The target was a transposase.

Target sequence: MGFILDIFTLALYIPFLQVDEEEISRNAVHLKKYSWFQALLNDQTFRELIIYNQDVRRVIGRFKTDKLHHKRYNIRCERKLLQALRRAM

Starting binder sequence: ELEQEKREKEIYDQLWKDLRAALSSKKTDEEIFETLQGFAAEIRGMGLPPKFVKKLLTLLDYLLDMLVGDEEEAALRAAAA

Backbone model:
Amino acid sequence: MGFILDIFTLALYIPFLQVDEEEISRNAVHLKKYSWFQALLNDQTFRELIIYNQDVRRVIGRFKTDKLHHKRYNIRCERKLLQALRRAM
Amino acid sequence: ELEQEKREKEIYDQLWKDLRAALSSKKTDEEIFETLQGFAAEIRGMGLPPKFVKKLLTLLDYLLDMLVGDEEEAALRAAAA
């Protein structure tokens, strides 16, 4: 019984355990090079969501840093980030 | 083990609240920098597990990078040294 309850309790904390601050920070630094990301940071509402919203930050953290320079992947990341921003609004 | 994760989440969530409150008013780049350095010093003094300290300090570096331009951040760090 305690083992089963511990599994359920851990599942409630999975979103916190999945936050990778280093990946978020690294990807944000790389994304600053792109005009579409700068445009999002210039919008007051999107800027606040990118900086402070945990769901948006998790999406940024899931981007693969070594693929951000690939044109098709970069466009896909832009679309995913916009979707996350619209959901968080 | 699970109890430790609960405590870390509570500290993390409280840190977010404190950060949002401390940064909510309009502040200069210098005020933002000094505010975040104060949080970093407090975190280092709390006796938390090293991996969790790294997580919290990485969050503070992210906020500094996003709220203060790279050139201003470099100038502020140089002045503080």

All structures and binding outcomes described here were predicted by computer rather than measured.

## Candidate 1: L59D

When the binder carried L59D, its predicted affinity fell far below that of the starting design. In helix 3, binder L59 had rested against target E21, and with aspartate there the complex could not be modelled reliably. A negative charge beside that glutamate was probably repelled.

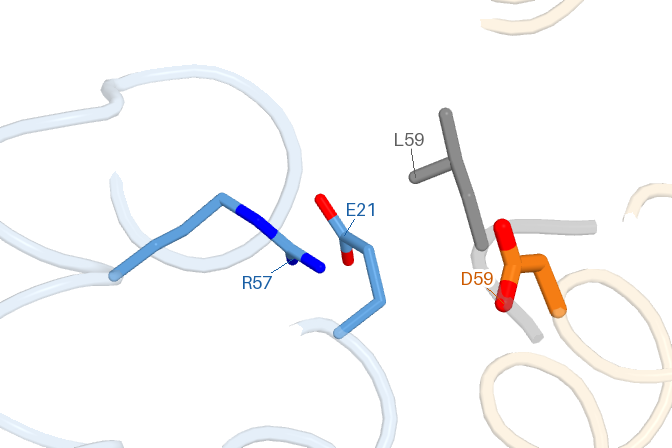
L59D near target E21 and R57, with the old side chain gray, the new one orange and target residues blue. Throughout, dashed lines are the polar contacts of just the one model drawn; a bond that most other predictions lack is treated as absent in the text.

## Candidate 2: L2K

The L2K variant was predicted to leave the binder about as able to bind as before. In helix 1, leucine had packed against target T9, whereas lysine only grazed T9 and Y13. Binder K6 also lost its contact with target Y13, so these contacts apparently mattered little.

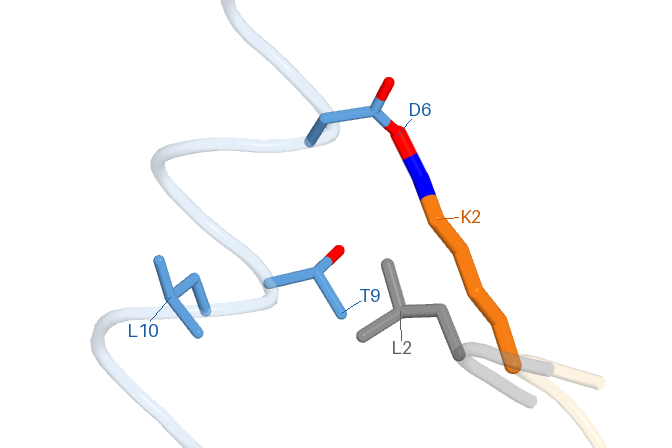
L2K beside target D6, T9 and L10.

## Candidate 3: W16M

The binder with W16M was modelled as a comparable hit to the current lead, still the starting design. This helix 1 tryptophan had covered target Y52, Q54 and R57, while methionine reached only Y52. Binder D65 lost its salt bridge to target K32, but binder Y12 gained packing against target E21 and Q54, perhaps compensating.

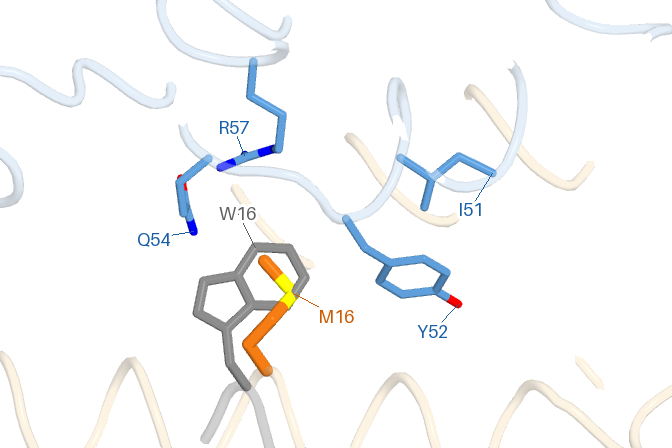
W16M with target I51, Y52, Q54 and R57.

## Candidate 4: E8K and L63R

With E8K and L63R together, predicted affinity dropped steeply, and no dependable binding arrangement emerged. Binder E8 in helix 1 had leaned on target F16, and binder L63 in helix 3 had brushed target I51 and Y52. Positive charge may have suited these hydrophobic surfaces poorly, but neither replacement was tested alone.

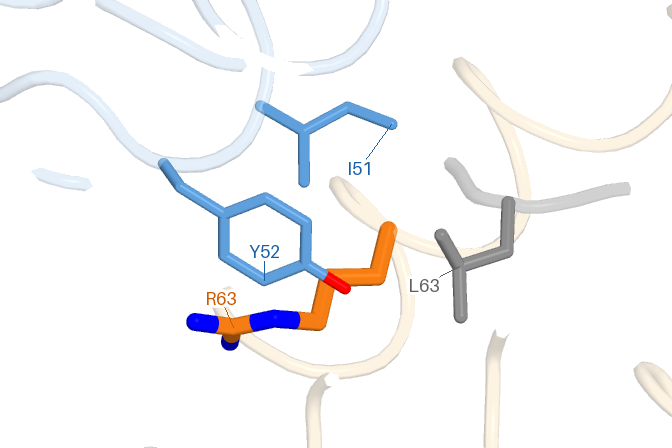
L63R next to target I51 and Y52.

## Candidate 5: E1S

The E1S variant was expected to bind the target better, and it became the current lead. Neither glutamate nor serine at the binder's first position, in a loop, made a lasting contact with the target, so contacts did not explain the gain.

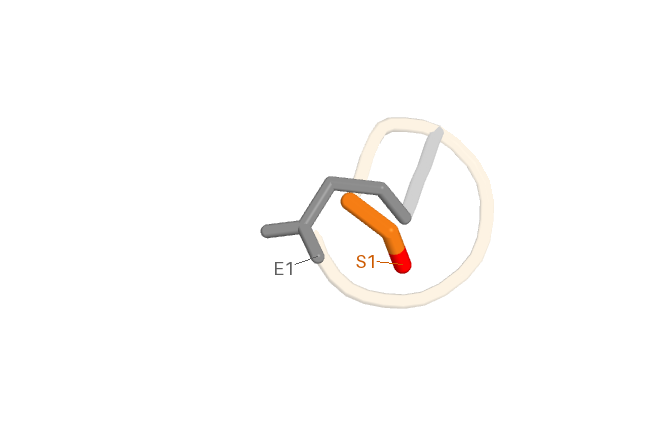
E1S, with no target residue near enough to draw.

## Candidate 6: E5I and L59V

Adding E5I and L59V gave a stronger predicted hit than the current lead. In helix 1, isoleucine kept glutamate's contact with target L17 and added Y13, plausibly a better match for that hydrophobic patch. In helix 3, valine met target E21 as leucine had. Binder L2 and L67 lost contact with target D6 and I51, respectively. The two replacements' effects could not be separated, and both were carried forward with E1S.

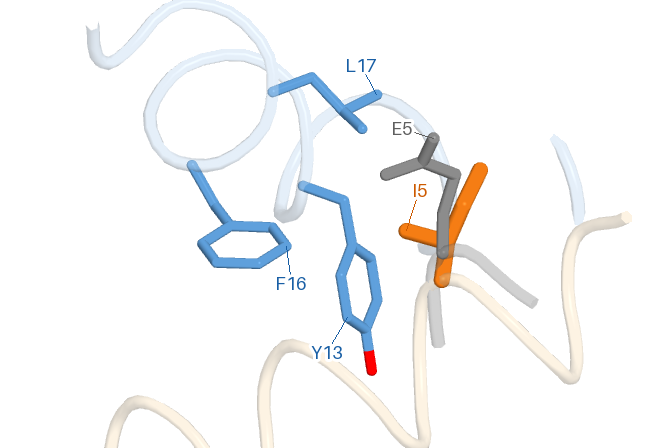
E5I among target Y13, F16 and L17.

## Candidate 7: K9F

When the binder carried K9F, its computed affinity held roughly steady, and the replacement was not kept. Both side chains lay against target Y13 and F16 from helix 1. Lysine's long carbon chain may already have supplied what the ring could offer.

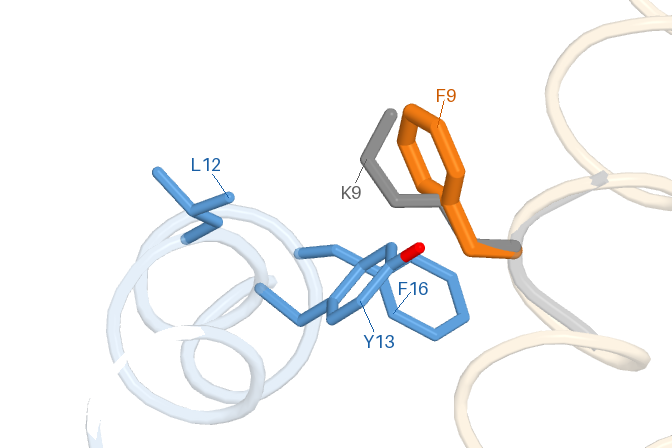
K9F facing target L12, Y13 and F16.

## Candidate 8: A75K

The A75K variant was predicted to bind about as well as the current lead, which stayed in place. Neither residue at this helix 4 position engaged the target consistently. Binder L67 regained contact with target I51, without evident benefit.

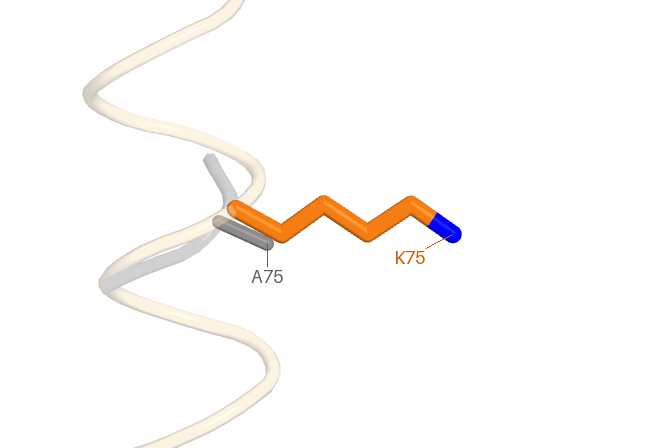
A75K, with no target residue within drawing range.

## Candidate 9: Y12L

The binder with Y12L was modelled as a far weaker hit. From helix 1, tyrosine had packed against target F16 and E21 and hydrogen-bonded to E21, Q54 and R57. Leucine kept only F16, and binder K55 also lost its hydrogen bond to the backbone of target V19. Losing this polar network was the likely cost.

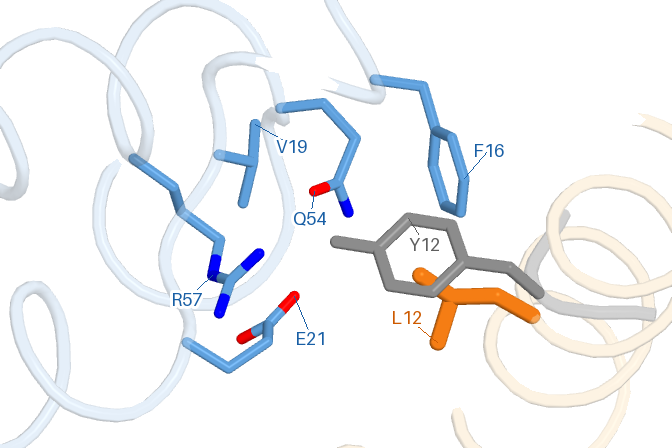
Y12L with target F16, V19, E21, Q54 and R57.

## Candidate 10: Y62R

With Y62R, expected affinity fell sharply. This helix 3 tyrosine had nestled among target I24, S25, A28, I51 and R57, hydrogen-bonding to the backbone of I50 and I51. Arginine instead lay against target S25 and E22, forming a salt bridge to E22 while binder K54 lost its own. That exchange apparently could not make up for vacating the pocket.

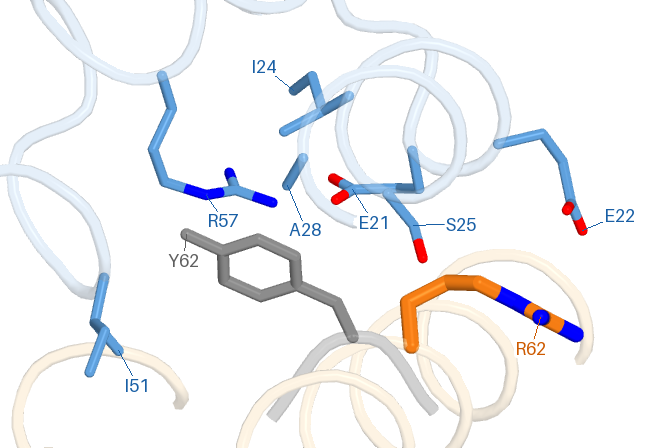
Y62R amid target E21, E22, I24, S25, A28, I51 and R57.

## Candidate 11: F52V

The F52V variant was predicted to leave the binder less able to bind. Phenylalanine in helix 3 had only skimmed target F16, whereas valine met target A11, I14 and P15 as the binder shifted position. Binder I11 gained target L10 and Y13, but binder I5 lost Y13 and L17. The large ring may have helped maintain the original arrangement.

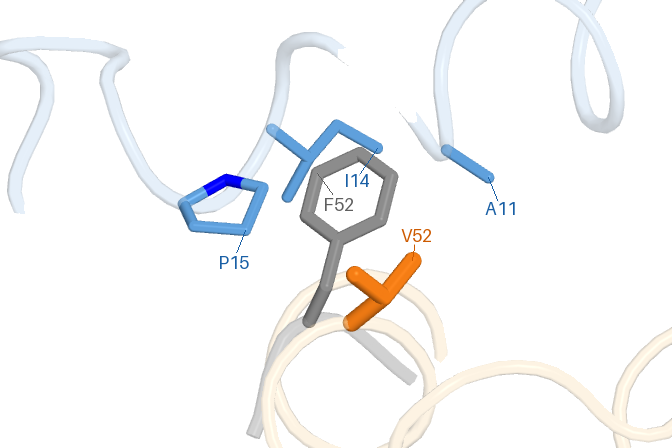
F52V near target A11, I14 and P15, with the old binder overlaid on the new pose.

## Candidate 12: K55E and Y62Q

The binder with K55E and Y62Q, both in helix 3, was a much weaker predicted hit and could not be placed reliably on the target. Binder K55 had contacted target F16, E21 and the V19 backbone. Glutamate might have repelled E21, and glutamine might have underfilled the tyrosine's pocket, but their separate effects were unknown.

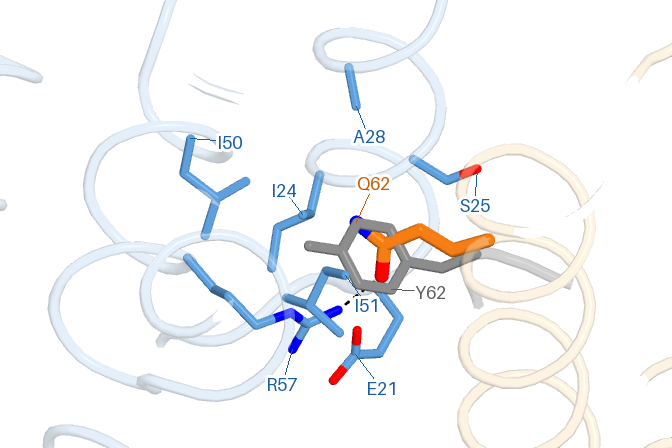
Y62Q amid target E21, I24, S25, A28, I50, I51 and R57.

## Candidate 13: K9T

When the binder carried K9T, its predicted affinity fell. Threonine still touched target Y13 and F16, so the contacts gave no clear explanation. Since lysine and phenylalanine had fared alike, a short, branched side chain may have covered those rings less fully or suited helix 1 less well.

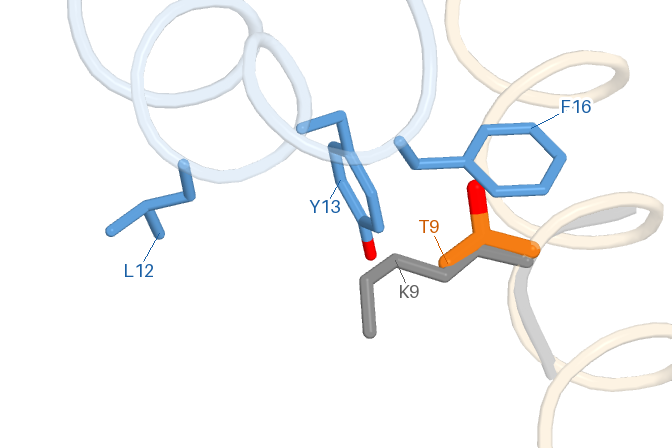
K9T facing target L12, Y13 and F16.

## Candidate 14: R20F

The R20F variant was expected to bind about equally well and was not adopted. Arginine in helix 1 had formed a salt bridge with target E48 and rested on Y52. Phenylalanine packed against both, which perhaps offset the lost charge pair.

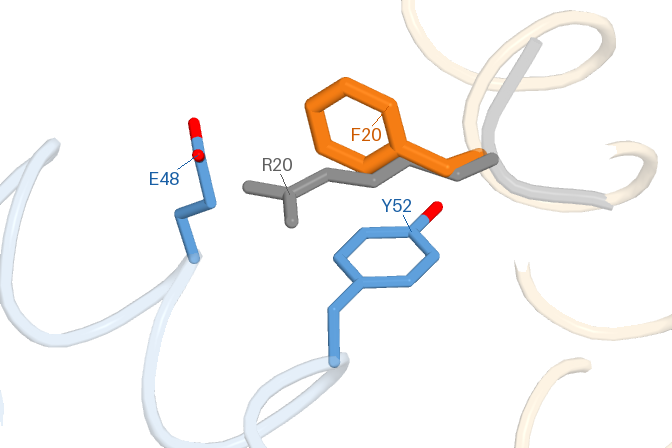
R20F beside target E48 and Y52.

## Candidate 15: Y12M

The binder with Y12M was computed to be a weaker hit than the current lead. Methionine kept target F16 but lost the hydrogen bonds to E21, Q54 and R57, and binder K55 again released target F16 and V19. The drop was smaller than with leucine, yet both suggested that hydrophobic packing could not replace tyrosine's polar contacts.

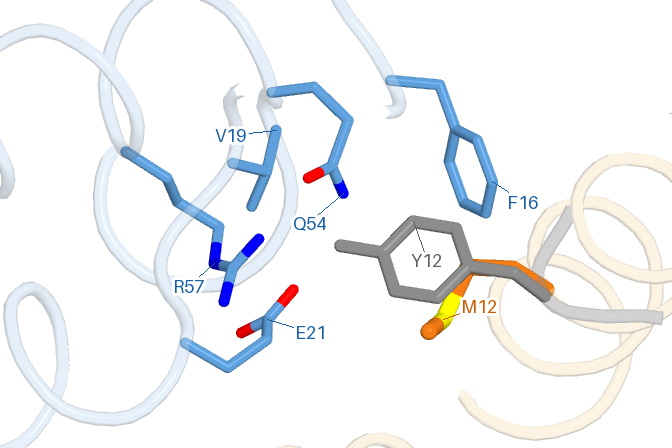
Y12M with target F16, V19, E21, Q54 and R57.

## Candidate 16: L63V

With L63V, predicted affinity rose, and the replacement was kept. Leucine in helix 3 had only brushed target I51 and Y52, whereas valine settled against I51. Binder M66 gained target A28 and K32, and binder L67 regained I51, although binder W16 lost target Q54. The smaller side chain may have let the helix sit more snugly.

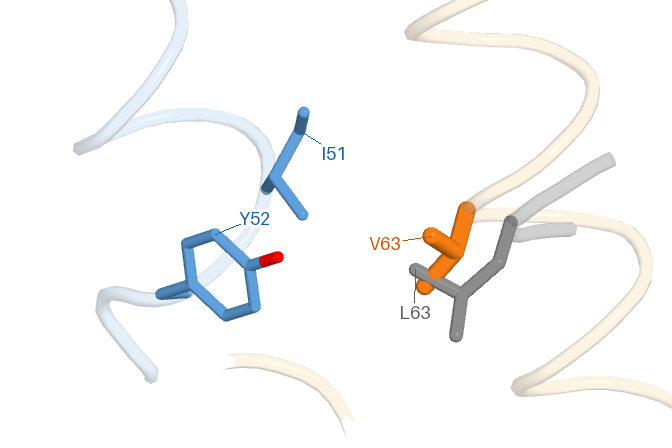
L63V next to target I51 and Y52.

## What the predictions favored

Candidate 16, carrying E1S, E5I, L59V and L63V, was the best design, with far better predicted binding than the start.

Final binder sequence: SLEQIKREKEIYDQLWKDLRAALSSKKTDEEIFETLQGFAAEIRGMGLPPKFVKKLLTVLDYVLDMLVGDEEEAALRAAAA

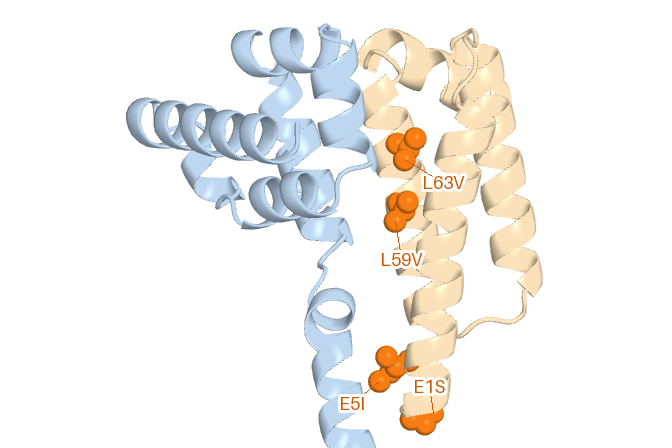
The final complex, with the target pale blue, the binder pale orange and side chains that differ from the start as orange spheres.

The predictions favored tyrosines at binder positions 12 and 62, the first hydrogen-bonding to target E21 and R57, the second filling the pocket around target I24, A28 and I51. In helix 1, they preferred lysine or phenylalanine to threonine at position 9, against target Y13 and F16. Isoleucine at binder position 5 and valine at 59 were favored as a pair. Valine at 63 joined binder M66 and L67 in a hydrophobic cluster on target I51, while binder positions 2, 16, 20 and 75 tolerated the replacements tried.

The changes to avoid, by these predictions, were replacing either tyrosine, shrinking binder F52 to valine and placing aspartate at binder position 59 beside target E21, along with the pairs E8K with L63R and K55E with Y62Q.